# A Nanobody Against Ribonuclease P Protein Component 1

The target is ribonuclease P protein component 1: MITPQNILRHELTGLDVRVEQAQNQYLNGISGLVVRETRHMVFVKTGTGVKKVAKKGVIFRFTLPSGKRVDVTGAVLDMAPEKRINMRIKR

The starting binder is a nanobody (VHH): EVQLVESGGGLVQAGESLRLSCAASGSFFGIDDMGWYRQPPGKQREGVAAIYSDGSTDYAESVKGRFAISKANAKNTVYLQMNSLRPEDTAVYYCKVTDLPFVYWGQGTQVTVSS

The two are predicted to dock like this:
């Protein structure tokens, strides 16, 4: 079960997402379902199509299945999904 | 559980000053930066000022020399001193706290500058 505490170690595909703040302001407000994640990008299915959003320079708001919303700086997500999910959490 | 409480907004005339405060409470790993964003009417939210854990600061070009950010580390509180206010500074001002990987936002405080 995904929680705010374990989101870094969870697949992002299938989560609702919104771009809360981006250095590239044309990305602001993009929202929808995460359909694909790569090393540097999140692909969001919106009402008008799939948007490619860089992880770096973006603050994402994820809505978890519980209904909780978690704002995460994209810089910490900017790695291969399989590496991030298996990352050892430092104390 | 993390809460940001903003204060200090209001209605002022051009040329006047305001000081915004934002107190952060809750459990933090270690605050990495604190700052202020604003959303003018009909526009997207934009960065205004940031202060980092090492004390360095960053400002939007439009506010340099007029605004000064500072913090009180013992209180987890960030301040924005806004001098020589202009009508174009009218916006909802949001406090932001980064405690990596998480970002927290305040609810916003309205600043209105009339001519």
């Amino acid at each position: 079960m995904i929680t705010p505490q374990n989101i870094l170690r969870h697949e992002l595909t299938g989560l609702d997402v919104r771009v809360e703040q981006a250095q590239n302001q044309y990305l602001n407000g993009i929202s929808g379902l995460v359909v694909r994640e790569t090393r540097h990008m999140v692909f969001v299915k919106t009402g008008t199509g799939v948007k490619k959003v860089a992880k770096k320079g973006v603050i994402f708001r994820f809505t978890l299945p519980s209904g909780k919303r978690v704002d995460v700086t994209g810089a910490v997500l900017d790695m291969a999904p399989e590496k991030r999910i298996n990352m050892r959490i430092k104390r | 559980e993390v809460q940001l409480v903003e204060s200090g907004g209001g209605l002022v005339q051009a040329g006047e000053s305001l000081r915004l405060s934002c107190a952060a409470s809750g459990s933090f790993f270690g605050i990495d930066d604190m700052g202020w964003y604003r959303q003018p009417p009909g526009k997207q939210r934009e960065g205004v000022a940031a202060i980092y854990s090492d004390g360095s600061t960053d400002y939007a070009e439009s506010v340099k020399g007029r605004f000064a950010i500072s913090k009180a580390n013992a209180k987890n509180t960030v301040y924005l001193q806004m001098n020589s206010l202009r009508p174009e500074d009218t916006a909802v001002y949001y406090c932001k706290v980064t405690d990596l990987p998480f970002v927290y936002w305040g609810q916003g405080t309205q600043v209105t500058v009339s001519s």

Numbering runs sequentially along each chain, not by an antibody scheme. All structures and effects on binding here are computed predictions, not measurements.

The site centers on the target strand from Val70 to Thr73. The binder's CDR3 lies along it, with backbone hydrogen bonds from Pro101 to target Thr73 and from Val103 to target Asp71. In the binder's framework, Arg45 forms a salt bridge with target Glu20 and hydrogen bonds with target Gln21, on which the binder's Tyr37 and Trp105 also rest. Binder Trp105 and Gln44 hydrogen-bond to target Asp71 and Asn28, respectively.

Each mutant is built on, and compared with, the incumbent, the best design so far. Substitutions are always in the binder, and lie in CDR3 unless otherwise stated.

## 1. K96R

Lys96 grazes target Ile59. The arginine mutant is predicted to bind much more weakly, and no reliable complex emerges. The charge is conserved, so the broader guanidinium group may be what fits poorly.

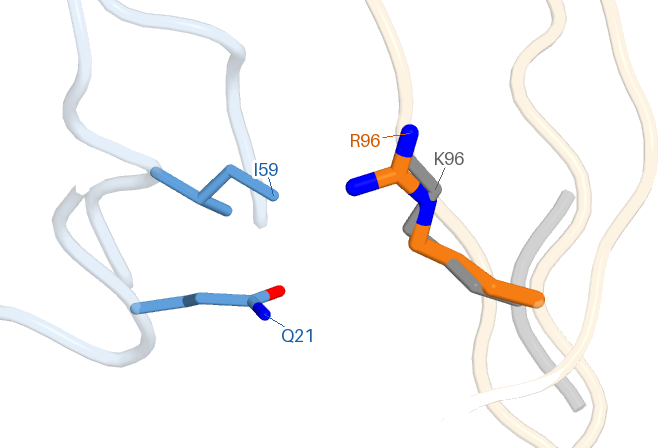
K96R near target Gln21 and Ile59, with the old side chain gray, the new one orange and target residues blue. Each close-up shows one of several predicted models, with close polar atoms joined by dashes; the description keeps to bonds found in a majority of the models.

## 2. F102P

Phe102 rests against target Pro4 and Val70. With proline here, predicted binding is far weaker and the binder's placement uncertain. Proline removes a large nonpolar surface and probably distorts the backbone between two hydrogen-bonded residues.

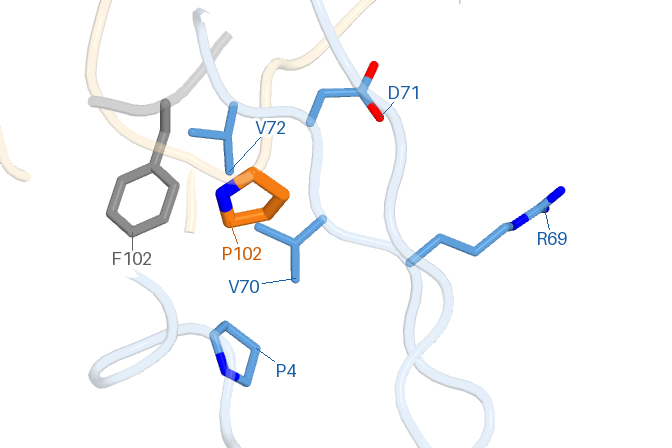
F102P with target Pro4, Val70 and Val72.

## 3. V103T

Val103 contacts target Ile59 and Thr73 while pairing with the Asp71 backbone. This mutant is predicted to bind much more weakly, with no settled orientation. Threonine has nearly the shape of valine, which suggests that a hydroxyl is unwelcome beside Ile59.

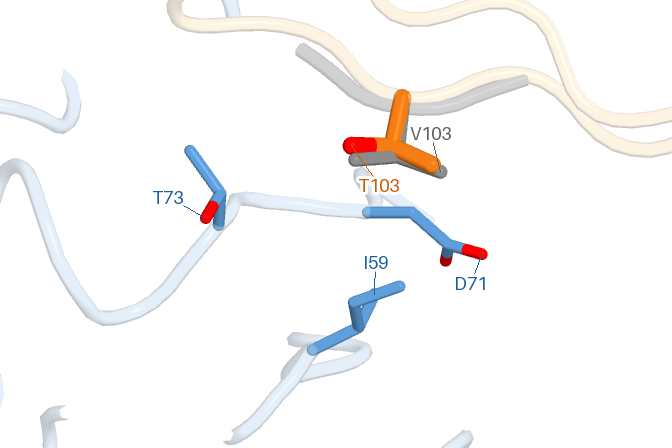
V103T with target Ile59, Asp71 and Thr73.

## 4. P101D, F102Y, V103I

Pro101 lies against target Leu8 and Val76, and Phe102 and Val103 continue this largely nonpolar contact. Predicted binding falls steeply, leaving no trustworthy structure. The added charge, hydroxyl or bulk could each be responsible.

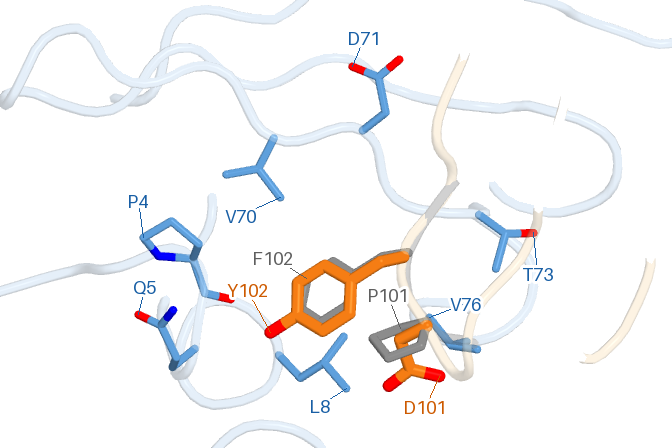
P101D and F102Y with target Pro4, Leu8, Val70 and Val76.

## 5. P101D

Here only the proline facing target Leu8 and Val76 is replaced. The mutant is again predicted to bind far more weakly and cannot be placed reliably. A carboxylate would shed water between these hydrocarbon side chains with little in return, which could suffice to explain mutant 4.

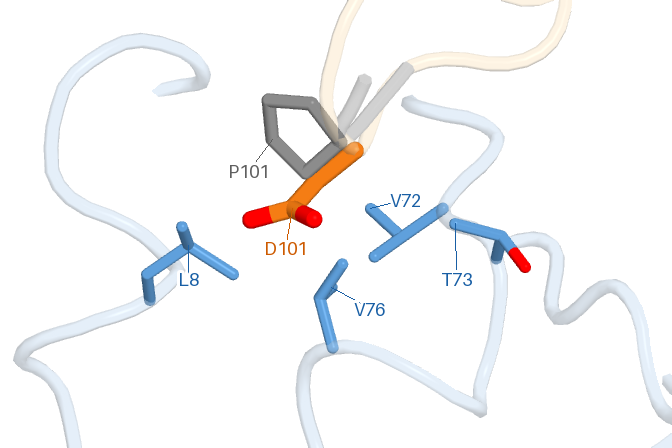
P101D with target Leu8, Thr73 and Val76.

## 6. K96T, L100V, P101Y

Lys96 skims target Ile59, Leu100 leans on Thr73, and Pro101 meets Leu8 and Val76. The combination is predicted to bind much more weakly, without a dependable binding mode. Tyrosine may be too large for position 101, but its effect is not isolated.

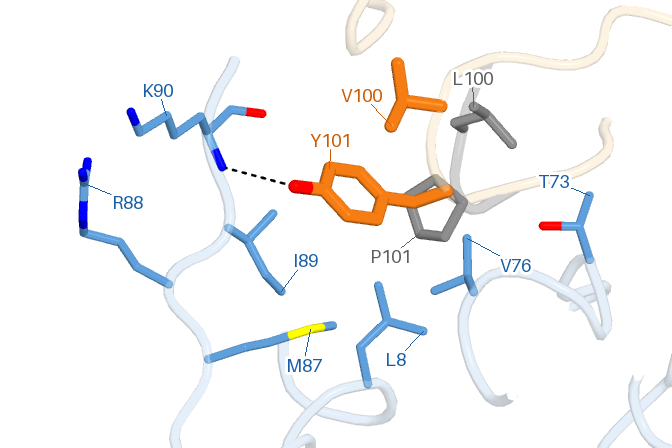
P101Y and L100V with target Leu8, Thr73 and Val76.

## 7. D99E

Asp99 has no persistent contact with the target. The glutamate mutant is predicted to bind more tightly and becomes the incumbent. Glu99 finds no steady partner either, and Leu100 eases away from target Thr73, so the contacts do not explain the gain.

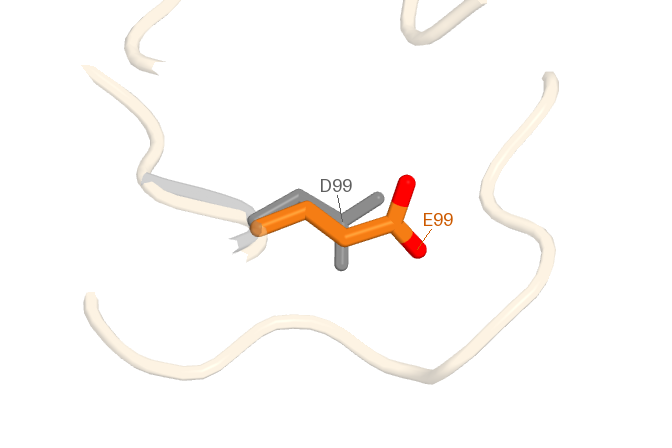
D99E, with no target residue near enough to draw.

## 8. P101A, F102V, V103F

These three residues cover target Leu8 and Val76, Pro4 and Val70, and Ile59, Asp71 and Thr73, respectively. Much weaker binding is predicted, with no clear docking geometry. All three remain nonpolar, so hydrophobicity alone seems insufficient: where the bulk sits probably matters.

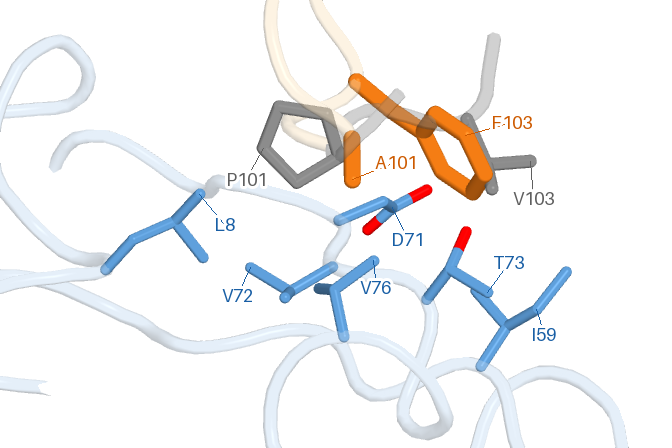
P101A and V103F with target Leu8, Ile59, Asp71 and Val76.

## 9. V103D

Val103 sits against target Ile59, Asp71 and Thr73. The aspartate mutant is predicted to bind far more weakly, and its arrangement is unresolved. Its carboxylate would face both a nonpolar isoleucine and the like charge of Asp71.

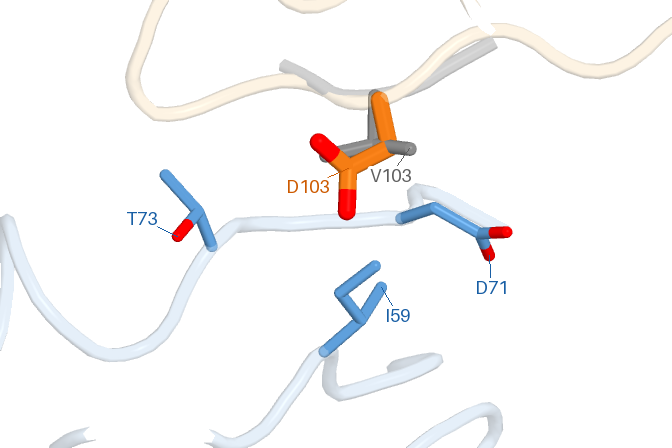
V103D with target Ile59, Asp71 and Thr73.

## 10. L100V, P101I, V103K

Leu100 brushes target Thr73 and Val76, while Pro101 and Val103 anchor the loop to the target strand. Predicted binding is much weaker, and no credible complex forms. Lysine might be expected to complement target Asp71, but any such benefit appears outweighed, perhaps by crowding at 101 or 103.

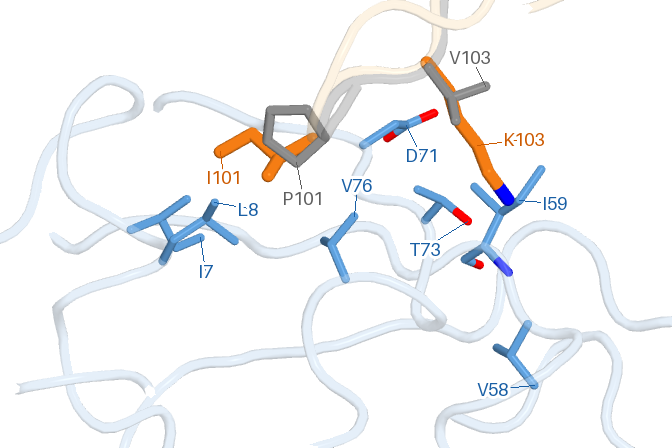
P101I and V103K with target Leu8, Ile59, Asp71 and Val76.

## 11. P101G

Pro101 contributes its ring against target Leu8 and Val76 and a backbone hydrogen bond to Thr73. The glycine mutant is predicted to bind more tightly and is the new incumbent.

The backbone bond survives the loss of the ring. Phe102 leaves target Pro4 and gains Ile7, Leu8 and Val72, while Val103 loses its side-chain contact with Thr73. Glycine probably supplies the room or flexibility for the phenyl ring to settle into a fuller hydrophobic pocket.

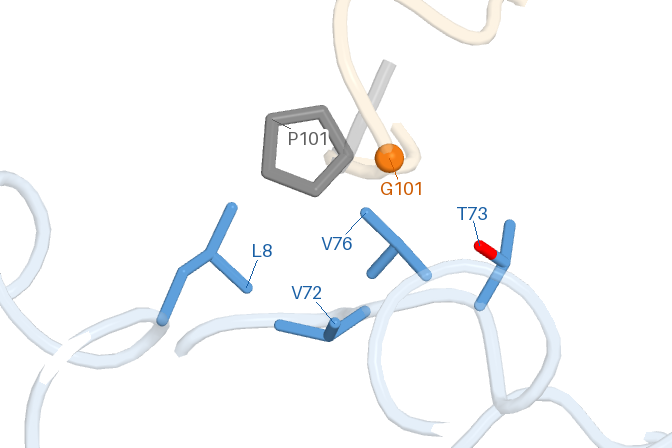
P101G with target Leu8, Val72, Thr73 and Val76.

## 12. F28L, D58N, E99D

Phe28 in CDR1, Asp58 in CDR2 and Glu99 all lack steady target contacts. This mutant is predicted to bind more tightly and takes over as incumbent, carrying all three substitutions forward. The new residues make no lasting contacts either, leaving the gain unexplained and unassigned. Position 99 returns to aspartate, so glutamate is evidently not required.

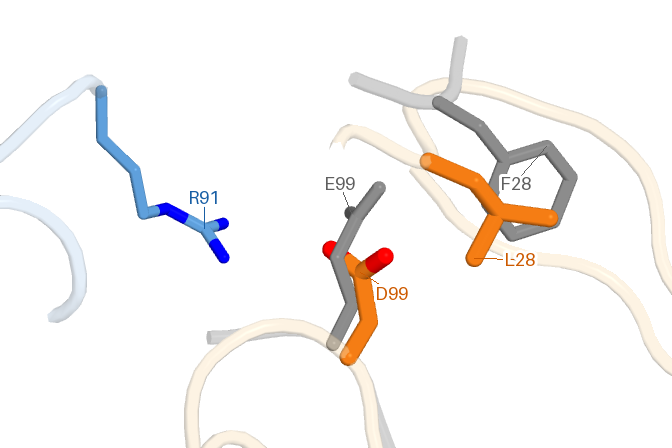
E99D and F28L, shown with target Arg91.

## 13. D99T, G101F, F102L

Asp99 has no regular partner, Gly101 bonds to the target Thr73 backbone, and Phe102 nestles among target Ile7, Leu8, Val70, Val72 and Arg91. The mutant is predicted to bind much more weakly, its position ill defined. Crowding at 101 and underfilling at 102 are both plausible causes.

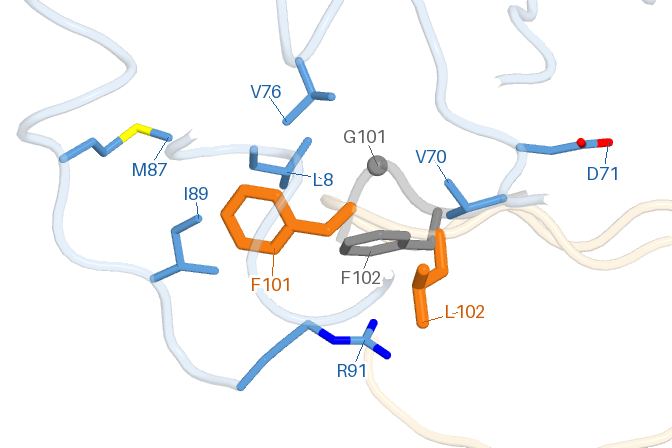
F102L and G101F with target Leu8, Val70, Val76 and Arg91.

## 14. T98E

Thr98 only just reaches target Thr73. With glutamate, the design is predicted to bind more weakly. Glu98 and Val103 now press on Thr73 and Leu100 meets target Arg91, but Val103 loses target Val72. The longer, charged side chain may nudge the loop out of its preferred seating.

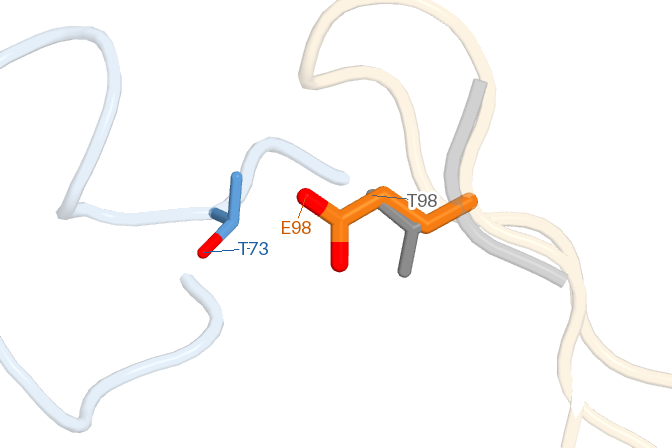
T98E with target Thr73.

## 15. G101S

Gly101 holds target Thr73 through the backbone alone. The serine mutant is predicted to bind more weakly. It keeps that hydrogen bond and adds a contact with target Val76, but a hydroxyl is a poor partner for valine, and glycine's conformational freedom may be missed.

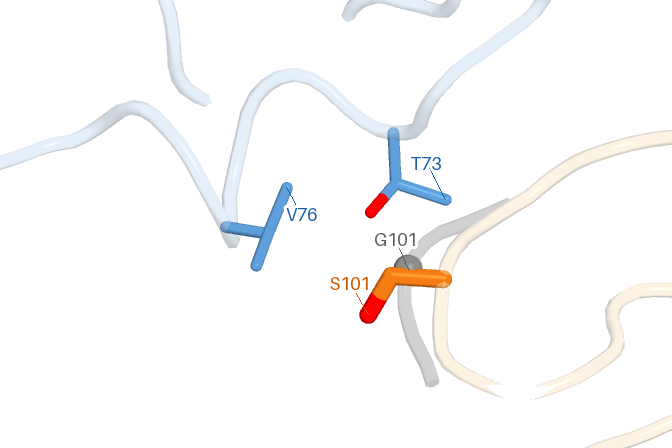
G101S with target Thr73 and Val76.

## 16. V103I

Val103 now fits against target Ile59, Asp71 and Val72. Isoleucine is predicted to weaken binding greatly, and no convincing complex results. One extra carbon may hold the paired backbones apart. Together with threonine and aspartate, this suggests a site selective for both size and polarity.

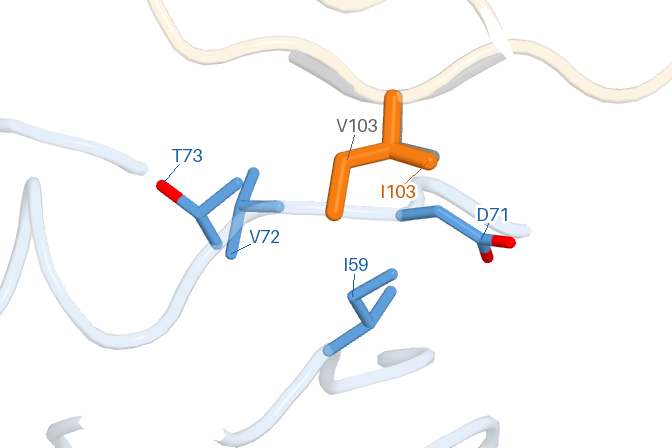
V103I with target Ile59, Asp71 and Val72.

## 17. F102D

Phe102 occupies the pocket lined by target Ile7, Leu8, Val70, Val72 and Arg91. The mutant is predicted to bind far more weakly and finds no definite placement. Despite the nearby arginine, a short carboxylate presumably cannot replace an aromatic ring in such nonpolar surroundings.

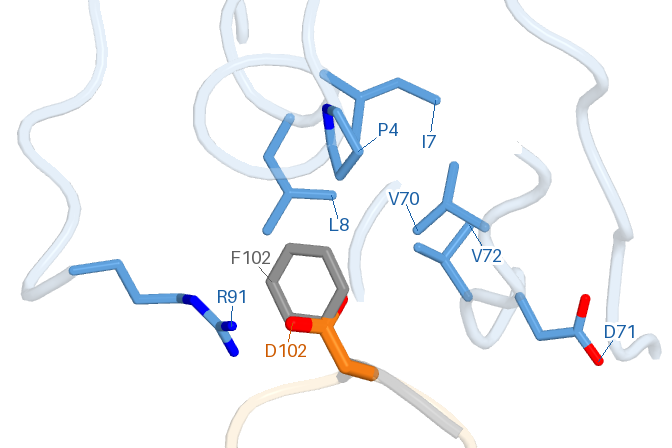
F102D with target Ile7, Leu8, Val70, Val72 and Arg91.

## 18. L100I, G101S, V103N

Leu100 lightly touches target Leu8, Val76 and Lys90, while Gly101 and Val103 supply the backbone pairing. Predicted binding drops sharply, with the geometry left in doubt. Serine alone is already unfavorable, and a polar amide at 103 probably adds to the cost.

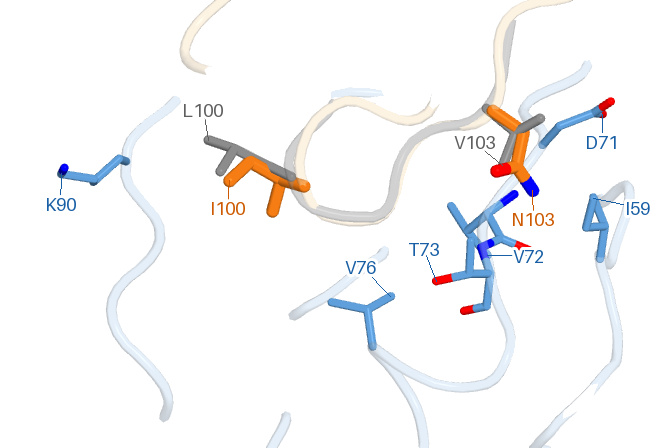
V103N and L100I with target Ile59, Asp71, Val76 and Lys90.

## 19. L100F, V103Y, Y104D

Leu100 and Tyr104 lie at the margins, near target Lys90 and Arg91 respectively, while Val103 abuts Ile59. This mutant is predicted to bind much more weakly and has no reliable structure. If isoleucine crowds position 103, tyrosine should too, although the other substitutions may contribute.

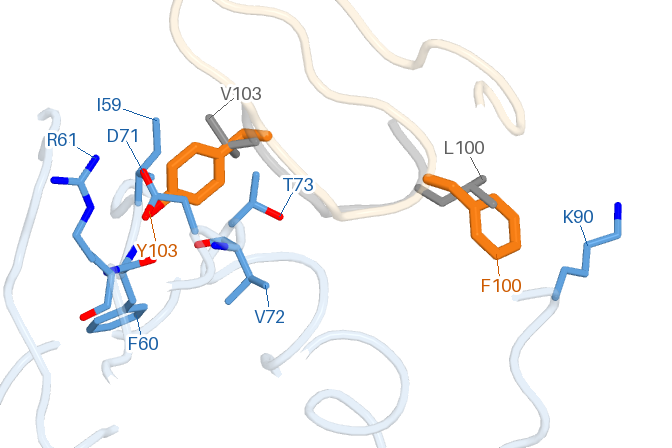
V103Y and L100F with target Ile59, Arg61, Asp71 and Lys90.

## The resulting design

The best design is mutant 12: EVQLVESGGGLVQAGESLRLSCAASGSLFGIDDMGWYRQPPGKQREGVAAIYSDGSTNYAESVKGRFAISKANAKNTVYLQMNSLRPEDTAVYYCKVTDLGFVYWGQGTQVTVSS

It differs from the start by F28L, D58N and P101G and is predicted to bind much more tightly, though confidence in its interface is only moderate. The framework contacts persist, with binder Trp105 also reaching target Ile59, and Phe29 in CDR1 rests on target Arg91.

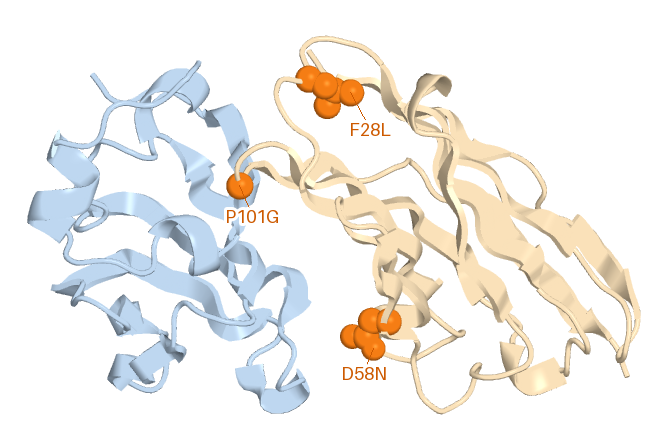
The final complex, with the target pale blue, the binder pale orange and the substituted side chains as orange spheres.

## What this target asks of a binder

The predictions favor a CDR3 whose backbone pairs with target Asp71 and Thr73. Glycine is preferred at binder position 101, phenylalanine at 102 to fill the pocket around target Ile7, Leu8, Val70 and Val72, and valine at 103 to fit against target Ile59. Binder Tyr37, Gln44, Arg45 and Trp105 support this core, though none was varied.

The predictions disfavor charge at 101 to 103, a hydroxyl at 101 or 103, proline at 102, and even slight extra bulk at 103. They also favor keeping Lys96 over arginine and Thr98 over glutamate. Changes away from the interface can help, for unclear reasons, whereas an added contact need not.